The target was the DUF91 domain-containing protein from a Thermoprotei archaeon.

Target sequence: MYHGLKGSKVEVDVIIREGEVVAIEAESYAEEEDVDALALKTRYLERILGKRVAKAYIVAVNISKEALKRAKELGIEAISGNTVG

Starting nanobody, numbered sequentially along the chain: QVQLQESGGGLVQPGGSLRLSCAASGSIEGIVVLGWYRQDPGKGRELVALITFSGKEVYAGSVKGRFTISRDNAKNTVYLEMSSLKPEDTAVYYCNALQLQRDLSREQFWGQGTQVTVSS

Structure prediction before any mutation:
Amino acid sequence: MYHGLKGSKVEVDVIIREGEVVAIEAESYAEEEDVDALALKTRYLERILGKRVAKAYIVAVNISKEALKRAKELGIEAISGNTVG
Amino acid sequence: QVQLQESGGGLVQPGGSLRLSCAASGSIEGIVVLGWYRQDPGKGRELVALITFSGKEVYAGSVKGRFTISRDNAKNTVYLEMSSLKPEDTAVYYCNALQLQRDLSREQFWGQGTQVTVSS
Repeated sequence: MYHGLKGSKVEVDVIIREGEVVAIEAESYAEEEDVDALALKTRYLERILGKRVAKAYIVAVNISKEALKRAKELGIEAISGNTVG
Repeated sequence: QVQLQESGGGLVQPGGSLRLSCAASGSIEGIVVLGWYRQDPGKGRELVALITFSGKEVYAGSVKGRFTISRDNAKNTVYLEMSSLKPEDTAVYYCNALQLQRDLSREQFWGQGTQVTVSS
């Protein structure tokens, strides 16, 4: 588990559960670019750890309709209080 | 199973402060997000604040700068410090836990709620 590396371009919450890597991103308002950024972070994380990211979650107070569609396209599971847009 | 018990609600004047507490018990391994929701009668629950296992805090715009979420890992307890309370903050406040299962699926658990009433 790590929260980021000194000099790293990646900062994402990580848990290792049953030998598998799970990435979690939390936002007040998730837009499509936040979803894309999470996807990029998981690719960087995979290189650092040498392991696949088995699951990625984006947890947001609000998520736009575009971001929700993008998350589905990228296999990222979204959890939000509201969908807006 | 995760059991969540809220406390600290009550009646307060506009501009006042309250501190809500939520104690988590039971099978708490794998909880990755703790948070507070609130609900007006006849409406859906609104996410107010959350805190991740790493300590990242996220707030609804309507409460940012007035509410602070925090946790005490030794007590398995999450707090919501509410200040500068307004009548529109009146609601039932629910604690929520997001837990990753062994198969990496997620499950959410809810407390029973605690009433916060802001009125003169």

All structures and changes in binding described here were computed predictions, not laboratory measurements.

The first mutation, R to L at position 106 in the binder's CDR3, was predicted to improve binding. Arginine had lain against target Y57 and I79 and formed a salt bridge with E77. Leucine gave up the salt bridge, kept the packing and added a backbone hydrogen bond to Y57, while binder L98 reached target V59. A compact, uncharged side chain probably suited this hydrophobic patch better, and the mutant became the parent sequence.

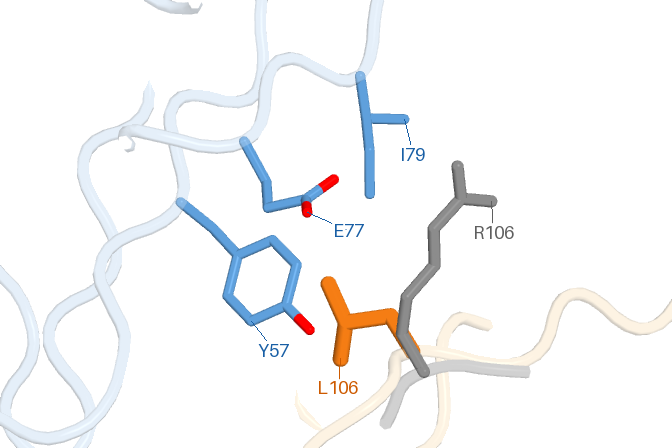
R to L at position 106, with the old side chain in gray, the new one in orange and target Y57, E77 and I79 in blue. The close-ups each come from a single predicted structure, whose polar contacts are dashed; only those that persist from model to model count as bonds in the text.

Changing L to F at position 104, also in CDR3, left predicted binding about the same. Like leucine, phenylalanine touched target E20, V22 and K55 and hydrogen-bonded through its backbone to Y57. It also reached target R17 and A54, but the wider footprint brought no clear benefit, so leucine stayed.

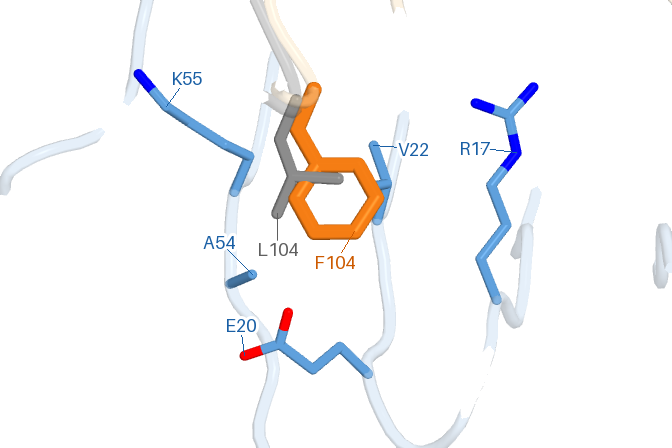
L to F at position 104, beside target R17, E20, V22, A54 and K55.

In the same loop, L to F at position 100 was predicted to impair binding severely. Leucine had nestled against target I15, R17 and V22, whereas the mutant could not be placed on the target with confidence. Both residues are hydrophobic, so the trouble probably lay in the size or flat shape of the ring.

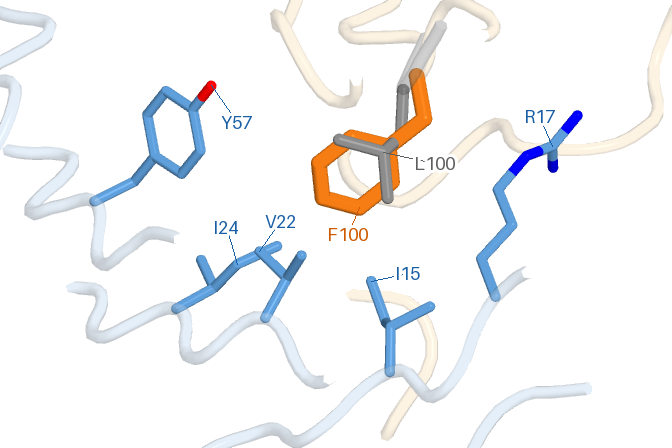
L to F at position 100, with target I15, R17, V22, I24 and Y57.

The mutant with L to A at position 100 was predicted to have greatly impaired binding. Alanine only grazed target I15 and R17 and no longer reached V22. A methyl group was apparently too small to cover the surface that leucine had buried, and the parent sequence was kept.

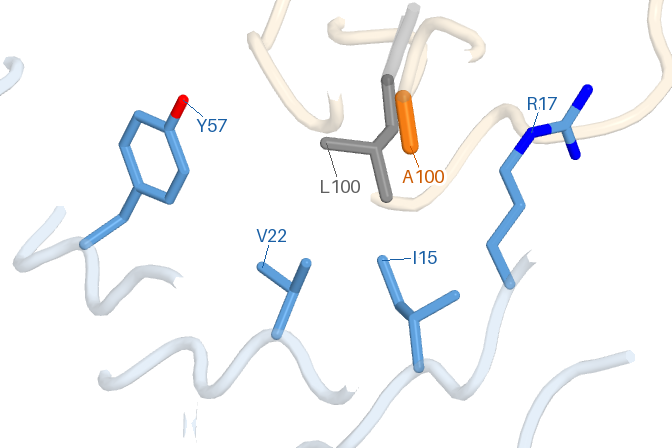
L to A at position 100, near target I15, R17, V22 and Y57.

In CDR2, T to Y at position 52 was predicted to impair binding. Threonine had made a hydrogen bond to target D13. Tyrosine instead lay across D13, I24 and A26 and hydrogen-bonded to the backbone of A26, while binder V58 lost touch with target S28. The new contacts seemed a poor exchange for a small hydroxyl-bearing residue paired with the aspartate.

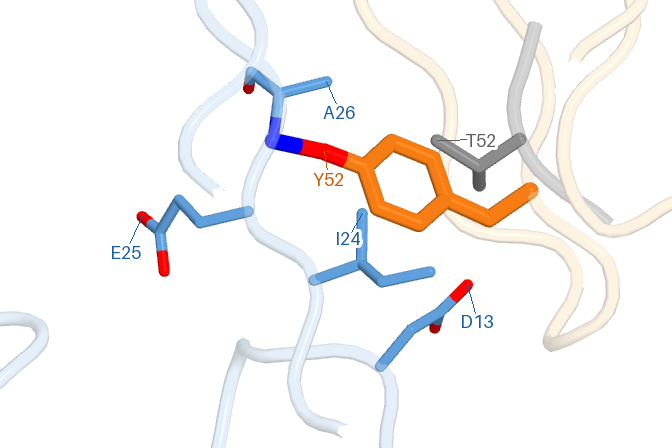
T to Y at position 52, alongside target D13, I24, E25 and A26.

Mutating L to D at position 100 in CDR3 was predicted to impair binding drastically. Where leucine had rested on target I15, R17 and V22, aspartate yielded no reliable model of the complex. It might have been expected to pair with R17, but the cost of burying a carboxylate beside isoleucine and valine likely outweighed any attraction.

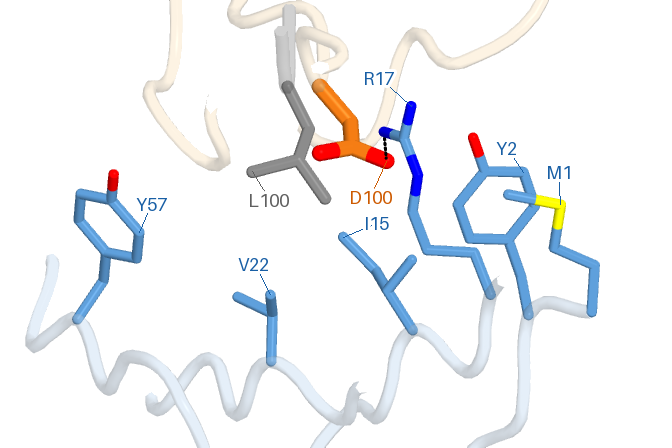
L to D at position 100, with target residues including I15, R17, V22 and Y57.

Predicted binding was essentially unchanged by V to I at position 32 in CDR1. Either side chain sat against target I15 and I24, so the extra carbon was accommodated without finding a new partner. Elsewhere, binder K56 gained a salt bridge to target E25 and binder L104 met target R17, to no evident advantage. Valine was retained.

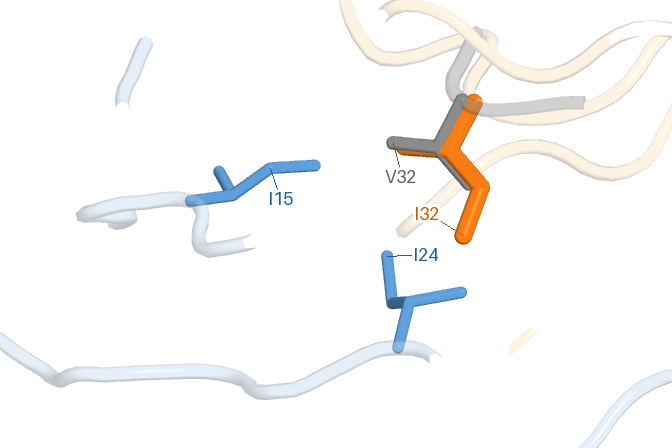
V to I at position 32, next to target I15 and I24.

Replacing T with W at position 52 was predicted to impair binding sharply. Tryptophan leaned on target D13 and I24 but lacked threonine's hydrogen bond to D13. Binder V32 also came away from target I24, and binder V58 from target A26 and E27. The bulky indole probably pushed its neighbours off the target, which would explain why it cost more than tyrosine had.

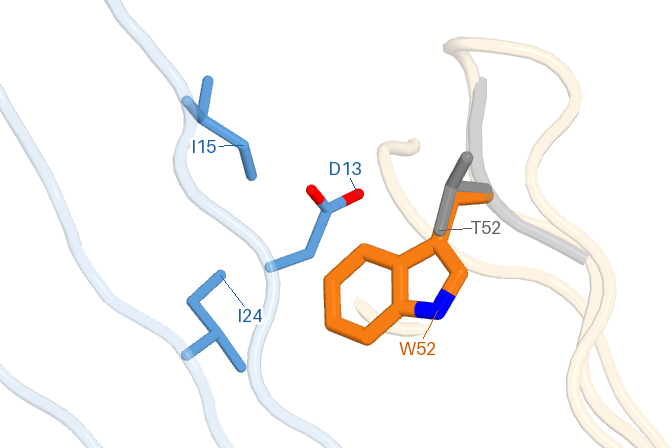
T to W at position 52, with the old binder laid onto the new pose and target D13, I15 and I24 drawn.

Back in CDR3, L to A at position 106 made little difference to predicted binding. Alanine preserved the packing and backbone hydrogen bond with target Y57 but fell short of I79. Other contacts shifted both ways: binder L98 left target V59, for example, while binder L100, R102 and L104 picked up target Y57, E18 and R17, respectively. Those gains may have offset the losses, and a large side chain did not appear essential here. The mutation was not carried forward.

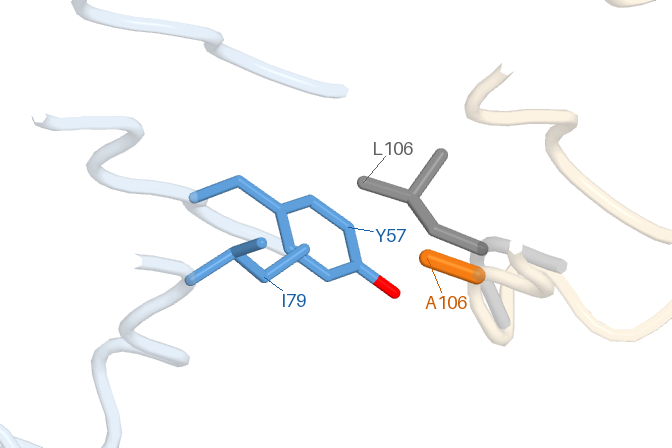
L to A at position 106, shown with target Y57 and I79.

At the same site, L to Y at position 106 was predicted to impair binding. Tyrosine still lay against target Y57 and I79, but the backbone hydrogen bond to Y57 disappeared, as did the contact of binder L98 with target V59. Making room for the ring may have drawn the binder's main chain away from the target strand, a problem that alanine had not posed.

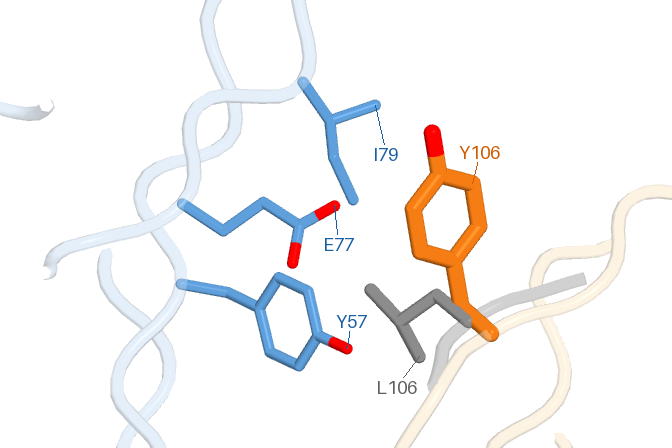
L to Y at position 106, beside target Y57, E77 and I79.

The CDR2 mutation F to L at position 53 was predicted to improve binding. Phenylalanine had rested on target D13 and I15. Leucine gave up that packing and made a backbone hydrogen bond to D13, while binder L104 gained contact with target R17. The smaller side chain plausibly let the loop settle into a better position around the aspartate. This mutant, which also carried L106, became the parent sequence.

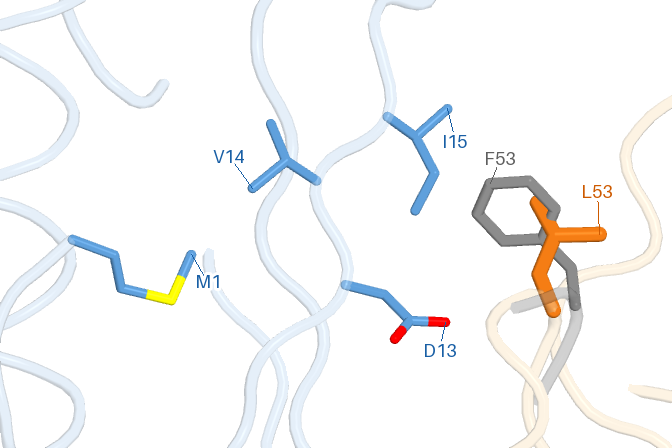
F to L at position 53, with target M1, D13, V14 and I15.

Reverting L to R at position 106 in this background was predicted to impair binding. Arginine recovered its salt bridge with target E77 and kept both the packing on Y57 and I79 and the backbone hydrogen bond to Y57. However, binder L98 lost target V59, and binder L100 lost target R17. Since the hydrogen bond survived this time, leucine's advantage more likely came from the side chain itself, perhaps because it spared the patch a partly buried charge.

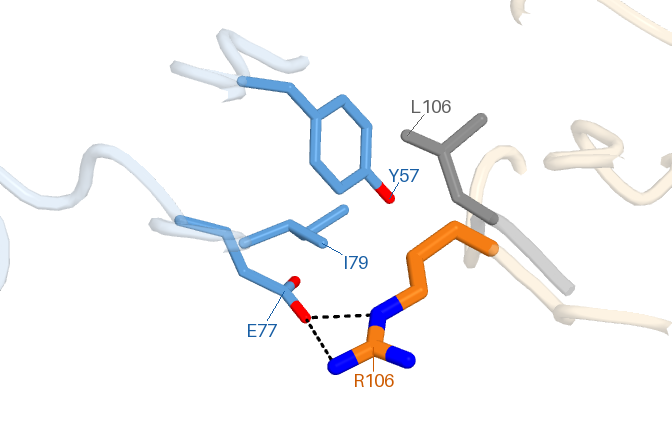
L to R at position 106, near target Y57, E77 and I79.

Exchanging L for its isomer, L to I at position 106, was predicted to improve binding. The contacts did not explain why, since both residues touched target Y57 and I79 and made the backbone hydrogen bond to Y57. Isoleucine branches at the beta carbon and favors an extended backbone, which may have helped beside a target strand. I106 joined L53 in the parent sequence.

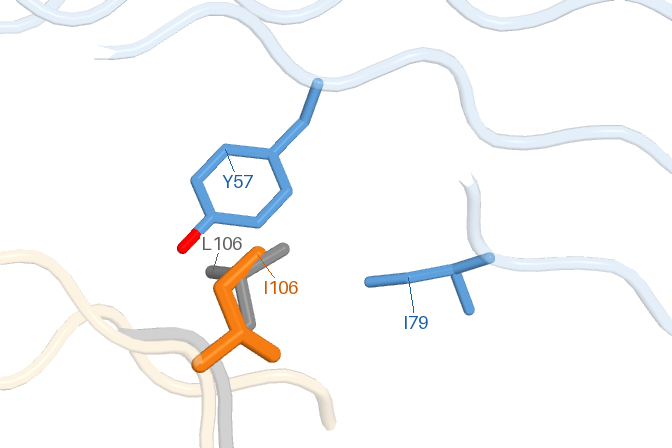
L to I at position 106, alongside target Y57 and I79.

Binding was predicted to be badly impaired by L to K at position 100. Leucine's fit against target I15, R17 and V22 gave way to a complex too uncertain to interpret. Lysine has a long aliphatic stem, but its charged tip would presumably have been unwelcome near both the hydrophobic residues and R17. Leucine remained in place.

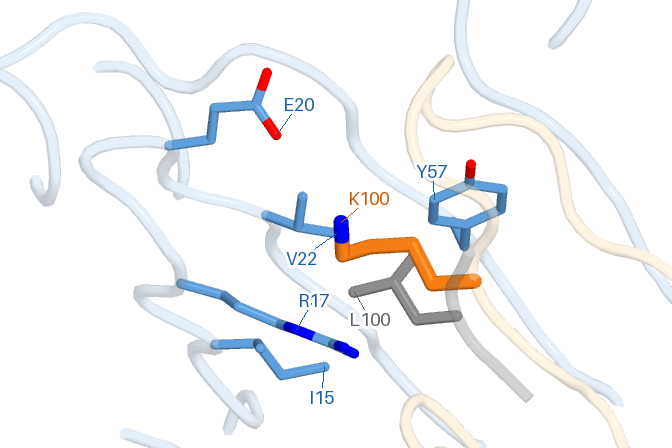
L to K at position 100, with target I15, R17, E20, V22 and Y57.

In CDR1, G to F at position 30 was predicted to improve binding. Glycine had made no lasting contact with the target, whereas phenylalanine lay against target I15 and R17, with no contacts lost elsewhere. An aromatic ring can cover an aliphatic side chain and lie along an arginine, so it probably extended the buried patch that binder L100 already used. F30 was added to the parent sequence.

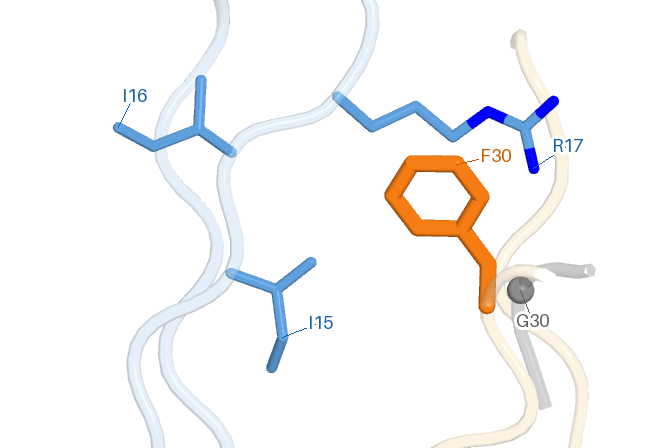
G to F at position 30, next to target I15, I16 and R17.

The mutant with Y to L at position 59 in CDR2 was predicted to bind about as well as the parent sequence. Tyrosine had only brushed target S28 and V61, and leucine made a backbone hydrogen bond to S28. Neither side chain seemed to contribute much at this margin of the interface, and tyrosine was kept.

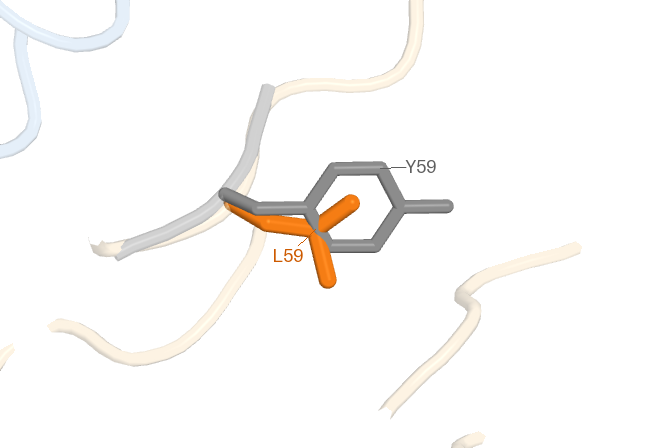
Y to L at position 59, with no target residue close enough to be drawn.

Next door, V to S at position 58 had no appreciable effect on predicted binding. Valine had spanned target A26, E27 and S28, while serine touched only S28, and binder T52 lost its hydrogen bond to target D13. In return, binder V33 and L50 reached target V59 and V61, respectively, and the backbone of binder Y59 hydrogen-bonded to target S28. The interface appeared to have traded one set of contacts for a comparable one, and the parent sequence stood.

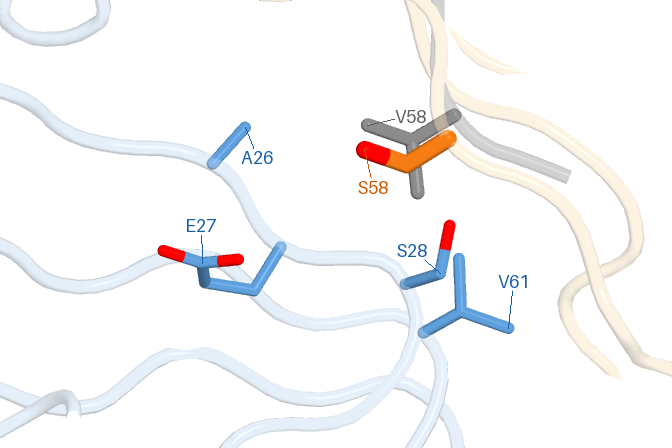
V to S at position 58, beside target A26, E27, S28 and V61.

The best design overall thus carried G to F at position 30, F to L at position 53 and R to I at position 106. It was predicted to bind far better than the starting nanobody, and its interface was modelled with confidence.

Final sequence: QVQLQESGGGLVQPGGSLRLSCAASGSIEFIVVLGWYRQDPGKGRELVALITLSGKEVYAGSVKGRFTISRDNAKNTVYLEMSSLKPEDTAVYYCNALQLQRDLSIEQFWGQGTQVTVSS

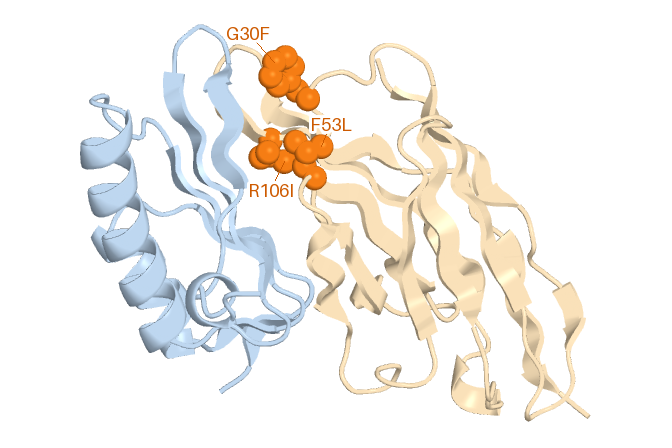
The whole final complex, with the target in pale blue, the binder in pale orange and the side chains that differ from the start as orange spheres.

Taken together, the predictions favored a binder that covered the hydrophobic face of the target's strands with well-fitted nonpolar side chains. Binder position 100, against target I15, R17 and V22, was the most demanding site tested: it called for leucine, and aromatic, tiny or charged replacements all fared far worse. Phenylalanine at binder position 30 extended that patch. At binder position 106, isoleucine best suited target Y57 and I79, alanine matched leucine, and tyrosine and arginine were best avoided, even with a salt bridge on offer. Binder V32 and L104 supplied further packing and tolerated somewhat larger hydrophobic residues without gain, while binder L47 and L98 made contact but went untested.

Around target D13, the predictions favored hydrogen bonds from a compact CDR2, with threonine rather than a large aromatic at position 52 and leucine rather than phenylalanine at 53, supported by the unchanged S54. Binder positions 58 and 59 were forgiving of the substitutions tried. Added bulk helped predicted binding where a glycine had left target surface within reach, and was neutral or harmful where the existing side chain already fitted.